# Exploring a minibinder interface, substitution by substitution

Our target is a nucleotidyltransferase domain-containing protein from Actinomycetes.

Target sequence: MTQTEIARRTGRSQPEISRLLRFRGTTPLARRLRNHRDEVIAQVAATGGSRVRVFGSVSTGGEHEGSDIDLLIRAAPGTGLLEIFRLELRLSELLGTGVDVVPDDSIRPSMRRRVLSEAALL

Starting binder sequence: QRVEVSEVEQLYDEDGRPVYRLIVELRDKNGNPRFVGWNEFPRKIAKRKFRAIARASEADYEEAERFLQ

The predicted pose of the binder on its target:
């Protein structure tokens, strides 16, 4: 099944289909993220969010000591920044490092193609 | 007195860069507001202050003002 075929089945544009590939990072921070995968997904789901994806240095393998974990999510309608900040705080405590959570409708236009090309499904 | 961030807003500074307004409230034991203040910070600083306020959970007026510096 090609990425184009997956897009037709999910009703998504072609850039979003690239994000359906599984996150496979093996660096120390990537392994920490995978070790907590189920709880991360549960915390996002508790806010009404879904489709947790990883992008940024943890996804590309460019992480260093102190790197943040960048997550891309589908946020529930009406999710505000207060809820996003609360989620980031909880995930940072769980994962032991800074966590940025970006709703997929809030990606800065100049960054959108890069973020979507890096994103991998947790 | 209980301290919390009651709202977070994304705004833009004069150079077009995103800034985050934290609205901070103190409430007495009856839930009545005793202080409402805000300031705007770059995202990393806003998150650091958000974390500090959440961990404190209580503050006096001086501490509440200091969080917003």
């Amino acid at each position: 099944m090609t990425q184009t075929e997956i897009a037709r089945r999910t009703g998504r544009s072609q850039p979003e289909i690239s994000r359906l590939l599984r996150f496979r990072g093996t660096t120390p921070l990537a392994r920490r993220l995978r070790n907590h995968r189920d709880e991360v997904i549960a915390q996002v789901a508790a806010t009404g969010g879904s489709r947790v994806r990883v992008f940024g240095s943890v996804s590309t393998g460019g992480e260093h000591e102190g790197s943040d974990i960048d997550l891309l999510i589908r946020a529930a309608p009406g999710t505000g920044l207060l809820e996003i900040f609360r989620l980031e705080l909880r995930l940072s405590e769980l994962l032991g490092t800074g966590v940025d959570v970006v709703p997929d409708d809030s990606i800065r236009p100049s960054m959108r193609r890069r973020v979507l090309s890096e994103a991998a499904l947790l | 007195q209980r301290v919390e961030v009651s709202e977070v807003e994304q705004l833009y500074d004069e150079d077009g860069r995103p800034v985050y307004r934290l609205i901070v409230e103190l409430r007495d034991k009856n839930g009545n507001p005793r202080f409402v203040g805000w300031n705007e910070f770059p995202r990393k600083i806003a998150k650091r202050k958000f974390r500090a306020i959440a961990r404190a959970s209580e503050a006096d007026y001086e501490e509440a003002e200091r969080f917003l510096q």

Every structure and binding outcome here is a computational prediction, and none comes from an assay.

## Round 1: p.Tyr20Val and p.Phe50Pro

If the starting binder undergoes p.Tyr20Val and p.Phe50Pro, its complex with the target is predicted to form far less readily.

Let's see what these residues normally do. Tyr20, on the binder's second strand, lies against target Leu81 and Phe85. Phe50, in its first helix, nestles among target Leu82, Phe85, Arg86 and Leu89. With both rings gone, the binder cannot be placed reliably. Proline may also distort the helix, but we cannot separate the two substitutions. The starting design remains the current lead.

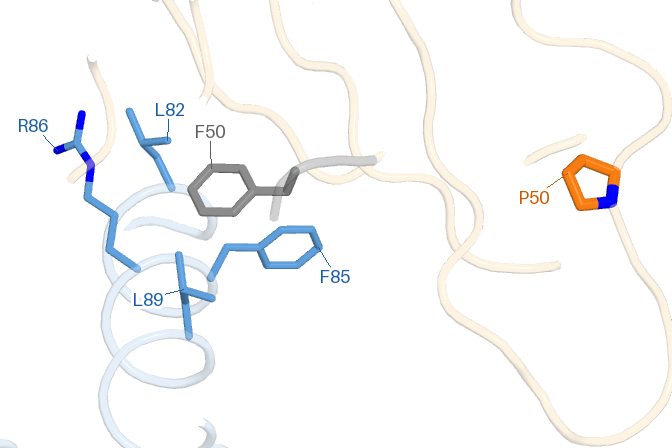
Binder p.Phe50Pro, laid onto the earlier design's pose, with the old side chain gray, the new one orange, and target Leu82, Phe85, Arg86 and Leu89 blue. Only one of the repeated predictions is pictured each time, with dashes for its possible hydrogen bonds; the text goes by what most predictions agree on, which may be fewer bonds.

## Round 2: p.Phe50Glu

For predicted binding, p.Phe50Glu is highly detrimental.

Glutamate still touches target Leu82 and forms a salt bridge with Arg86, but lets go of Phe85 and Leu89. Elsewhere, binder Arg43 reaches target Phe85, and binder Lys44 pairs with target Asp68. Those gains apparently cannot replace an aromatic ring on a mostly hydrophobic patch. We keep phenylalanine.

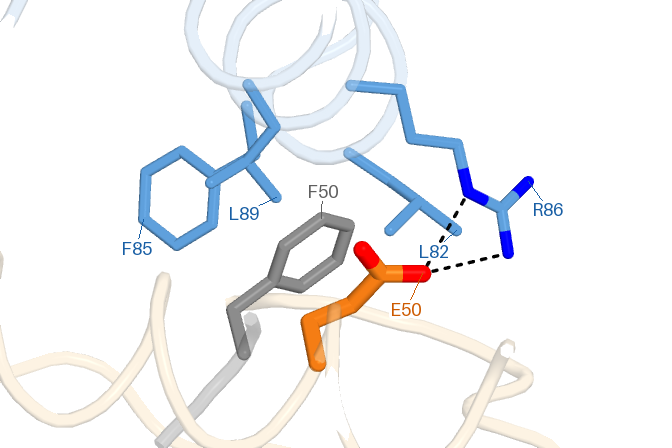
Binder p.Phe50Glu beside target Leu82, Phe85, Arg86 and Leu89.

## Round 3: p.Gln10Leu and p.Ala54Thr

Note that p.Gln10Leu with p.Ala54Thr is expected to strengthen the complex.

Position 10, on the binder's first strand, only grazes target Leu81 with either side chain. In the first helix, Ala54 hardly reaches target Leu89, whereas the larger threonine settles against it. That added packing could help, though we cannot credit either substitution alone. Both go into the current lead.

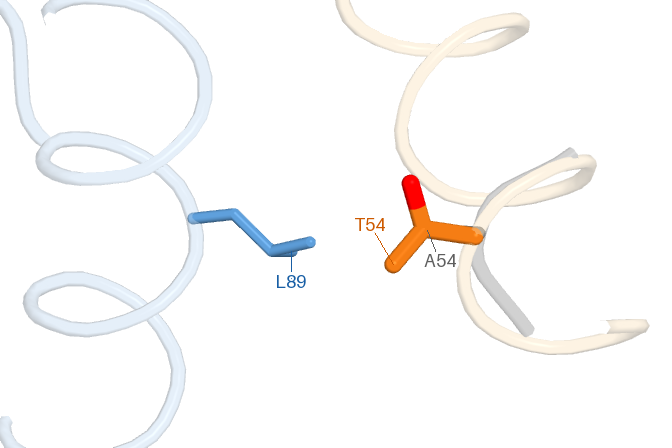
Binder p.Ala54Thr beside target Leu89.

## Round 4: p.Val3Pro

With p.Val3Pro, the modelled complex forms more readily.

Neither residue makes a lasting contact with the target, so the interface offers no explanation. Proline restricts backbone motion and might steady this early part of the binder's first strand, but that is a guess. We carry Pro3 forward alongside Leu10 and Thr54.

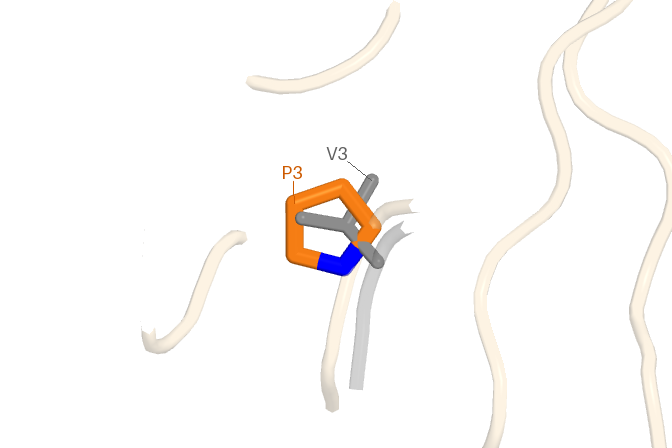
Binder p.Val3Pro, with no target residue close enough to draw.

## Round 5: p.Lys47Tyr

For computed binding, p.Lys47Tyr is very harmful.

Lys47, in the binder's first helix, does several jobs. Its chain rests on target Phe85 and Glu88, it forms salt bridges with Glu88 and Asp100, and it hydrogen-bonds to the backbone of Val99. Tyrosine keeps the packing but drops the salt bridges and bonds to the backbone of target Leu89 instead. Binder Tyr20 also leaves target Phe85. Losing lysine's polar network is the likely cost, and we keep lysine.

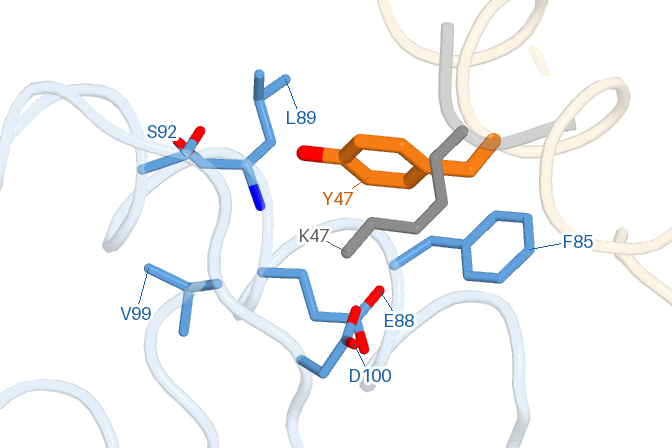
Binder p.Lys47Tyr among target Phe85, Glu88, Leu89, Ser92, Val99 and Asp100.

## Round 6: p.Ile45Glu and p.Tyr61Glu

Together, p.Ile45Glu and p.Tyr61Glu are expected to leave the complex about as strong as before.

These positions sit in the binder's first and second helices, and neither engages the target consistently, before or after. Negative charge seems tolerable here, presumably because it stays clear of the interface. The current lead stands.

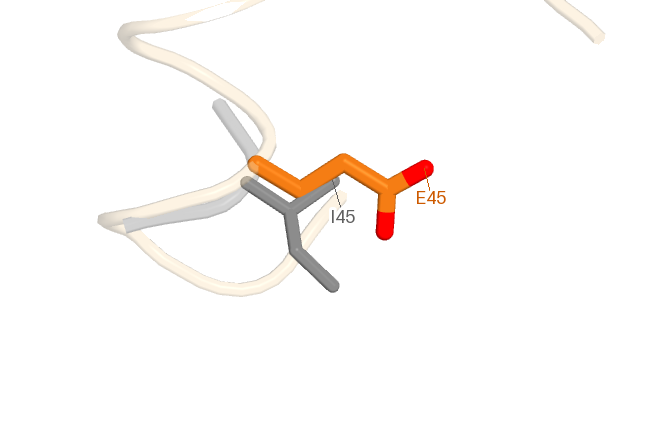
Binder p.Ile45Glu, with no target residue in drawing range.

## Round 7: p.Val8Ile and p.Asn39Lys

If the binder takes p.Val8Ile and p.Asn39Lys, the complex is predicted to form much less readily.

Val8, on the binder's first strand, sits against target Leu81, Leu82 and Phe85, and so does isoleucine. Position 39, on its third strand, has no regular target partner either way. The contacts therefore don't explain the drop. Isoleucine's extra carbon may fit poorly, or the lysine may act indirectly. We adopt neither.

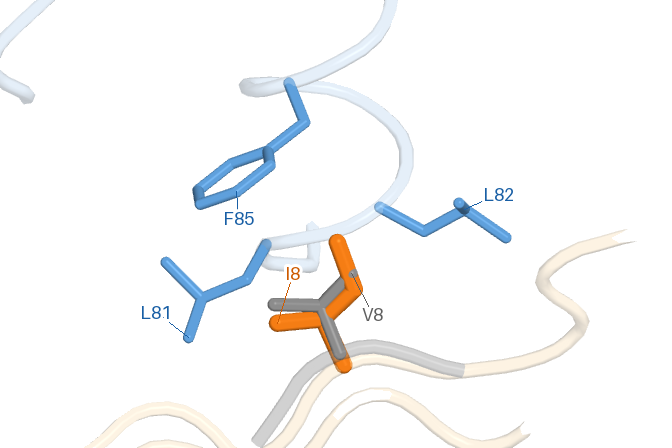
Binder p.Val8Ile beside target Leu81, Leu82 and Phe85.

## Round 8: p.Ile23Ser

For predicted binding, p.Ile23Ser is essentially neutral.

A hydrophobic side chain on the binder's second strand becomes small and polar. Neither version stays in touch with the target, which probably explains why such a different residue matters so little. We stay with the current lead.

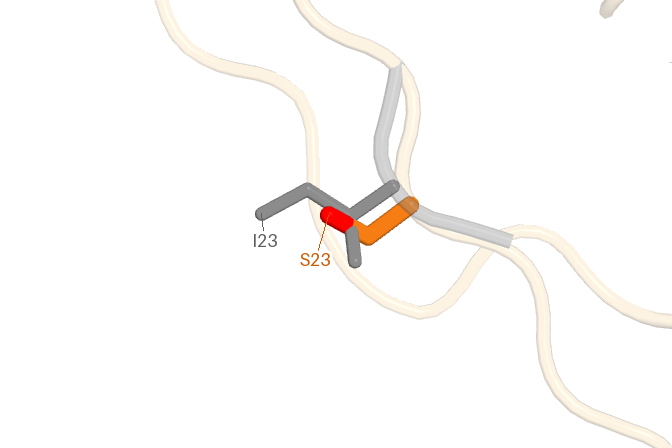
Binder p.Ile23Ser, with no target residue near enough to show.

## Round 9: p.Val8Ile and p.Arg43Leu

Note that p.Val8Ile with p.Arg43Leu is expected to weaken the complex greatly.

Isoleucine again keeps valine's partners. Arg43, in the binder's first helix, forms salt bridges with target Glu88 and Asp100, and leucine trades these for contact with Phe85. Meanwhile, binder Tyr20 and Ala46 come off that ring, and binder Lys47 loses its bond to target Val99. The missing polar contacts plausibly hurt, but isoleucine, also present in round 7, may contribute. Both substitutions are set aside.

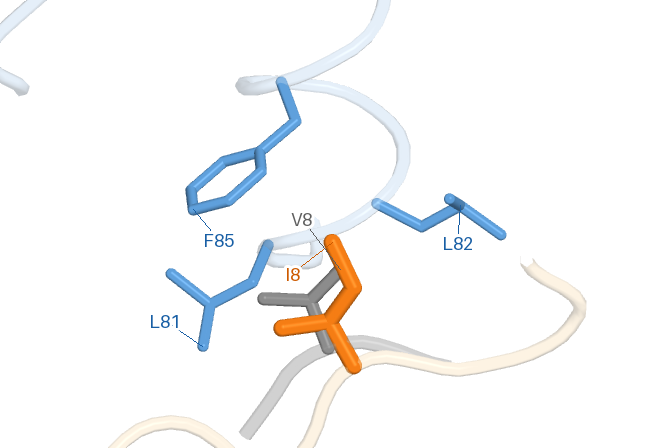
Binder p.Val8Ile with target Leu81, Leu82 and Phe85.

## Round 10: p.Leu22Asp and p.Lys47Arg

With p.Leu22Asp and p.Lys47Arg, the computed complex forms far less readily.

In the current lead, Leu22 on the second strand brushes target Phe85, while binder Lys47 ties into target Glu88, Val99 and Asp100. The variant has no dependable placement, so we cannot read its contacts. Aspartate could be unwelcome near a hydrophobic surface, and arginine could disturb the polar network. Neither goes forward.

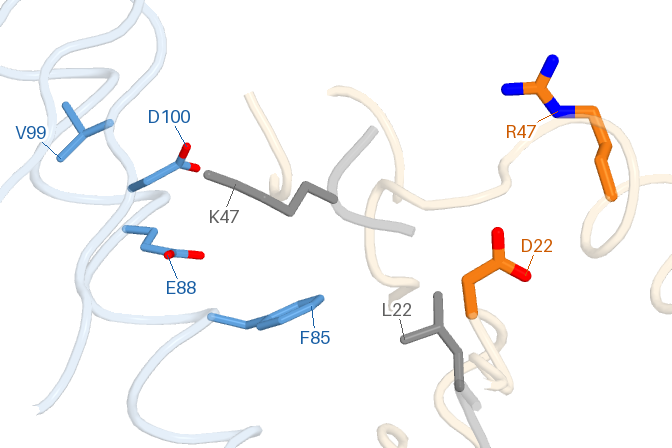
Binder p.Lys47Arg and p.Leu22Asp, laid onto the earlier design's pose, with target Phe85, Glu88, Val99 and Asp100.

## Round 11: p.Lys44Glu and p.Phe50Tyr

For modelled binding, combining p.Lys44Glu and p.Phe50Tyr is strongly detrimental.

Lys44, in the binder's first helix, has no persistent partner, but glutamate there brings negative charge close to target Asp68 and Asp100. Tyrosine retains all the partners of binder Phe50, and binder Val5 gains contact with target Leu82. Charge repulsion is a reasonable suspect, as is the cost of burying tyrosine's hydroxyl. We retain the current lead.

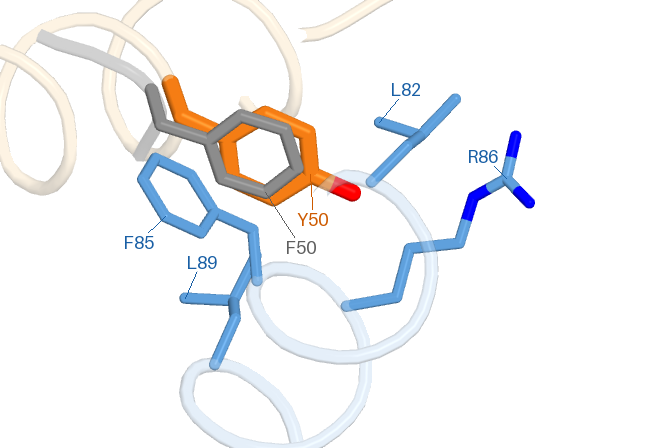
Binder p.Phe50Tyr among target Leu82, Phe85, Arg86 and Leu89.

## Round 12: p.Val8Ala

On its own, p.Val8Ala is expected to weaken the complex sharply.

Alanine still meets target Leu81, Leu82 and Phe85, but watch the binder's helix: Ala46 loses target Phe85, and binder Phe50 loses target Leu89. We can infer that valine's particular size and shape help seat the whole binding face. Valine stays.

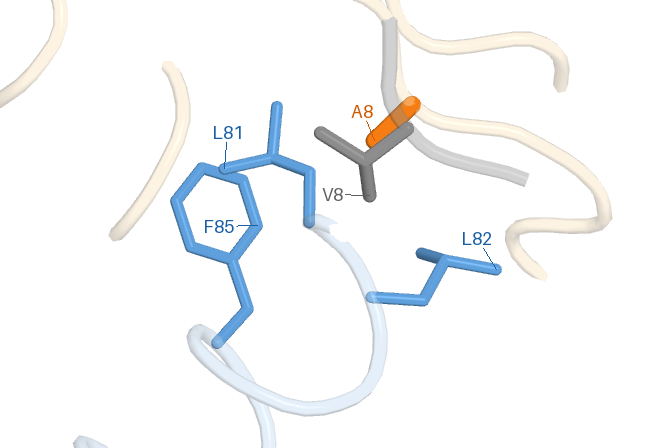
Binder p.Val8Ala beside target Leu81, Leu82 and Phe85.

## Round 13: p.Val8Ala and p.Ala46Thr

If the binder undergoes p.Val8Ala and p.Ala46Thr, the complex is predicted to assemble much less readily.

Both original residues touch target Phe85, one from the strand and one from the helix. Shrinking the first and enlarging the second gives no trustworthy bound arrangement. Since p.Val8Ala is already damaging alone, we learn only that threonine does not rescue it. The current lead is unchanged.

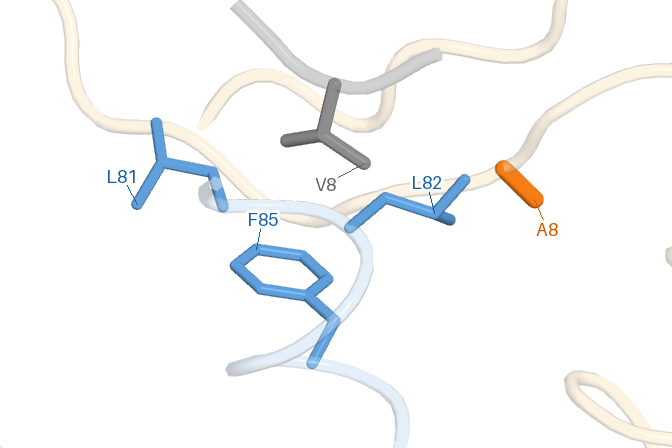
Binder p.Val8Ala, laid onto the earlier design's pose, with target Leu81, Leu82 and Phe85.

## Round 14: p.Arg43Glu

For predicted binding, p.Arg43Glu is severely detrimental.

The salt bridges to target Glu88 and Asp100 disappear, and glutamate finds no stable partner. Binder Ala46 also parts from target Phe85, and binder Lys47 from the backbone of target Val99. An acid facing other acids is probably repelled, loosening its neighbours too. We keep arginine.

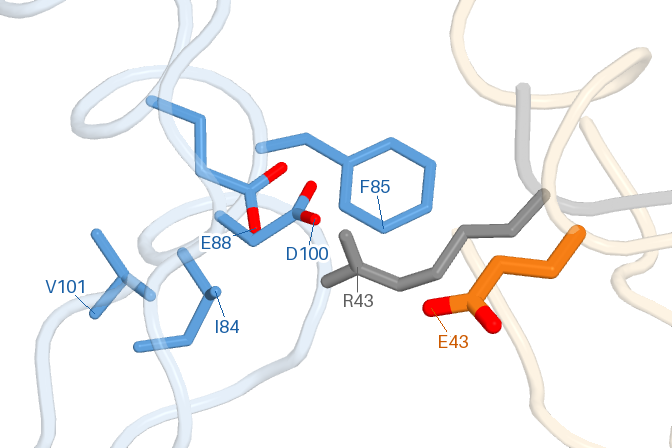
Binder p.Arg43Glu near target Ile84, Phe85, Glu88, Asp100 and Val101.

## Round 15: p.Thr54Ser and p.Tyr61Arg

Note that p.Thr54Ser with p.Tyr61Arg is expected to leave binding roughly unchanged.

Serine lacks threonine's methyl group and only skims target Leu89, while binder position 61 still makes no sustained contact. Threonine's packing thus looks dispensable, at least in this pairing, which cautions us against giving it the credit for round 3. Neither substitution is adopted.

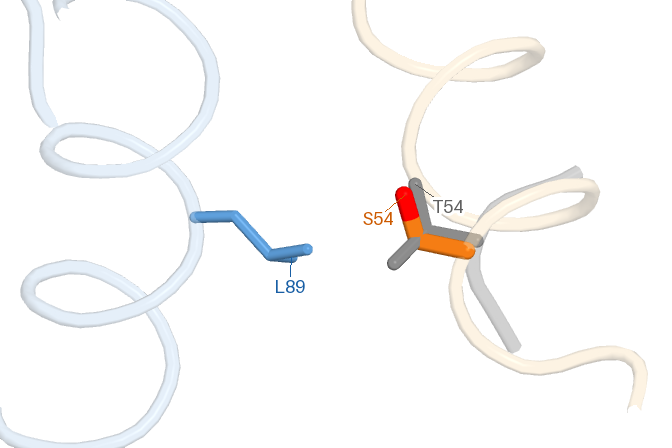
Binder p.Thr54Ser beside target Leu89.

## Round 16: p.Lys47Arg

With p.Lys47Arg alone, the modelled complex forms less readily.

Arginine preserves the salt bridges to target Glu88 and Asp100 and lies against both, as well as Phe85. However, the hydrogen bond to target Val99 is gone, and binder Arg43 loses its bridge to target Asp100. Charge seems to be only part of the job: lysine's compact tip may reach the backbone while leaving its neighbour room. Lysine stays.

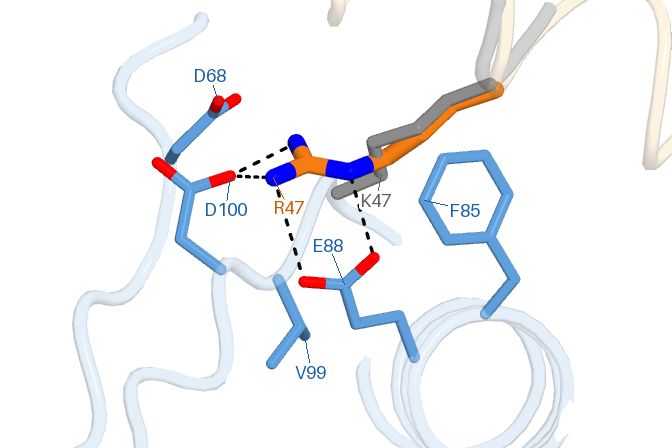
Binder p.Lys47Arg among target Asp68, Phe85, Glu88, Val99 and Asp100.

## Round 17: p.Tyr12Phe and p.Arg43Tyr

For computed binding, p.Tyr12Phe with p.Arg43Tyr is about neutral.

Position 12, on the binder's first strand, has no lasting target contact in either form. Binder Tyr43 replaces the salt bridges with hydrogen bonds to the same target residues, Glu88 and Asp100, and leans on Phe85 and Asp100. Binder Lys44 now forms salt bridges with target Asp68 and Asp100. These contacts plausibly compensate for the missing arginine, but the current lead stands.

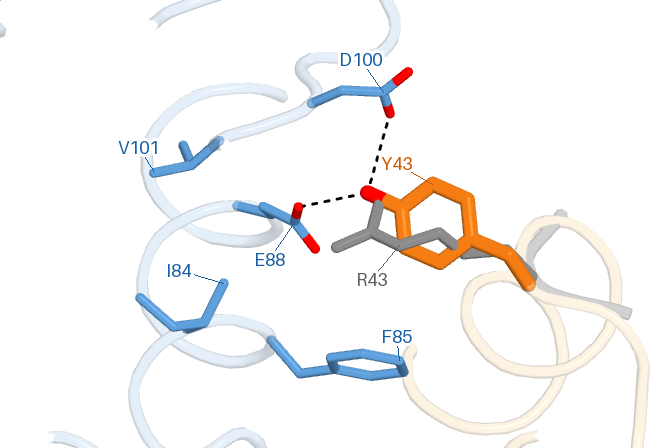
Binder p.Arg43Tyr near target Ile84, Phe85, Glu88, Asp100 and Val101.

## Round 18: p.Leu10Trp

The substitution p.Leu10Trp is expected to weaken the complex greatly.

Both side chains make only glancing contact with target Leu81, so the contacts leave this unexplained. Perhaps the binder's first strand has trouble accommodating the bulky ring. We keep leucine.

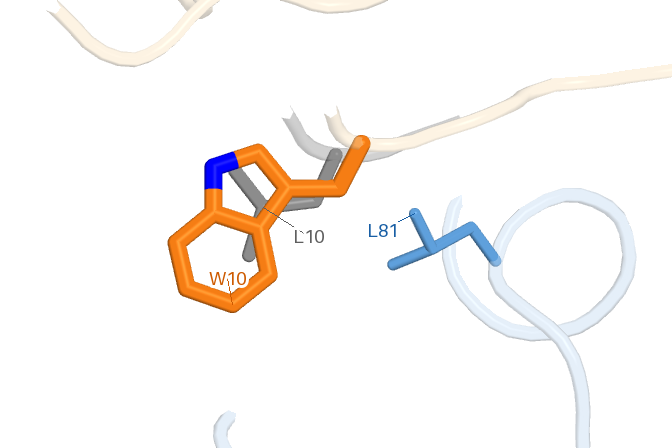
Binder p.Leu10Trp beside target Leu81.

## What this target wants from a binder

Our best design carries p.Val3Pro, p.Gln10Leu and p.Ala54Thr. It is predicted to bind far better than the starting design, with a confidently modelled interface.

Final binder sequence: QRPEVSEVELLYDEDGRPVYRLIVELRDKNGNPRFVGWNEFPRKIAKRKFRAITRASEADYEEAERFLQ

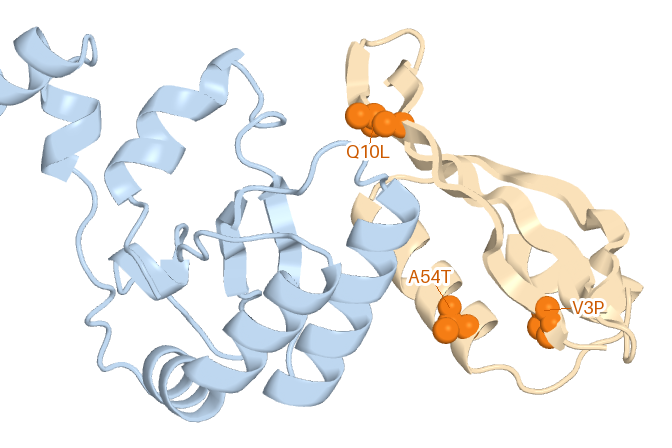
The whole final complex, with the target pale blue, the binder pale orange, and side chains that differ from the start as orange spheres.

The predictions favor a closely fitted hydrophobic cover over the target's helical Leu81, Leu82, Phe85 and Leu89. The binder supplies it with valine at 8 and phenylalanine at 50, supported by Tyr20 and Ala46. Farther along its helix, Arg51 and Thr54 rest on target Leu89, and binder Arg55 forms a salt bridge with target Glu93.

Beside that patch, the predictions favor polar partners for target Glu88 and Asp100. Lysine suits binder position 47 best among the residues tried, pairing with both acids and reaching the backbone of target Val99. Position 43 appears to need a hydrogen-bond donor, either arginine or, in the one pairing tested, tyrosine. Away from these contacts, binder Pro3 is favored, as is Leu10 together with Thr54, for reasons that remain uncertain.

On the binder, the predictions argue against shrinking Val8, replacing Lys47, putting tryptophan at 10, or placing an acid at 43 or 50. Isoleucine at 8 and glutamate at 44 are also suspect, though neither is tested alone. Above all, they favor preserving the hydrophobic fit and the neighbouring polar network together.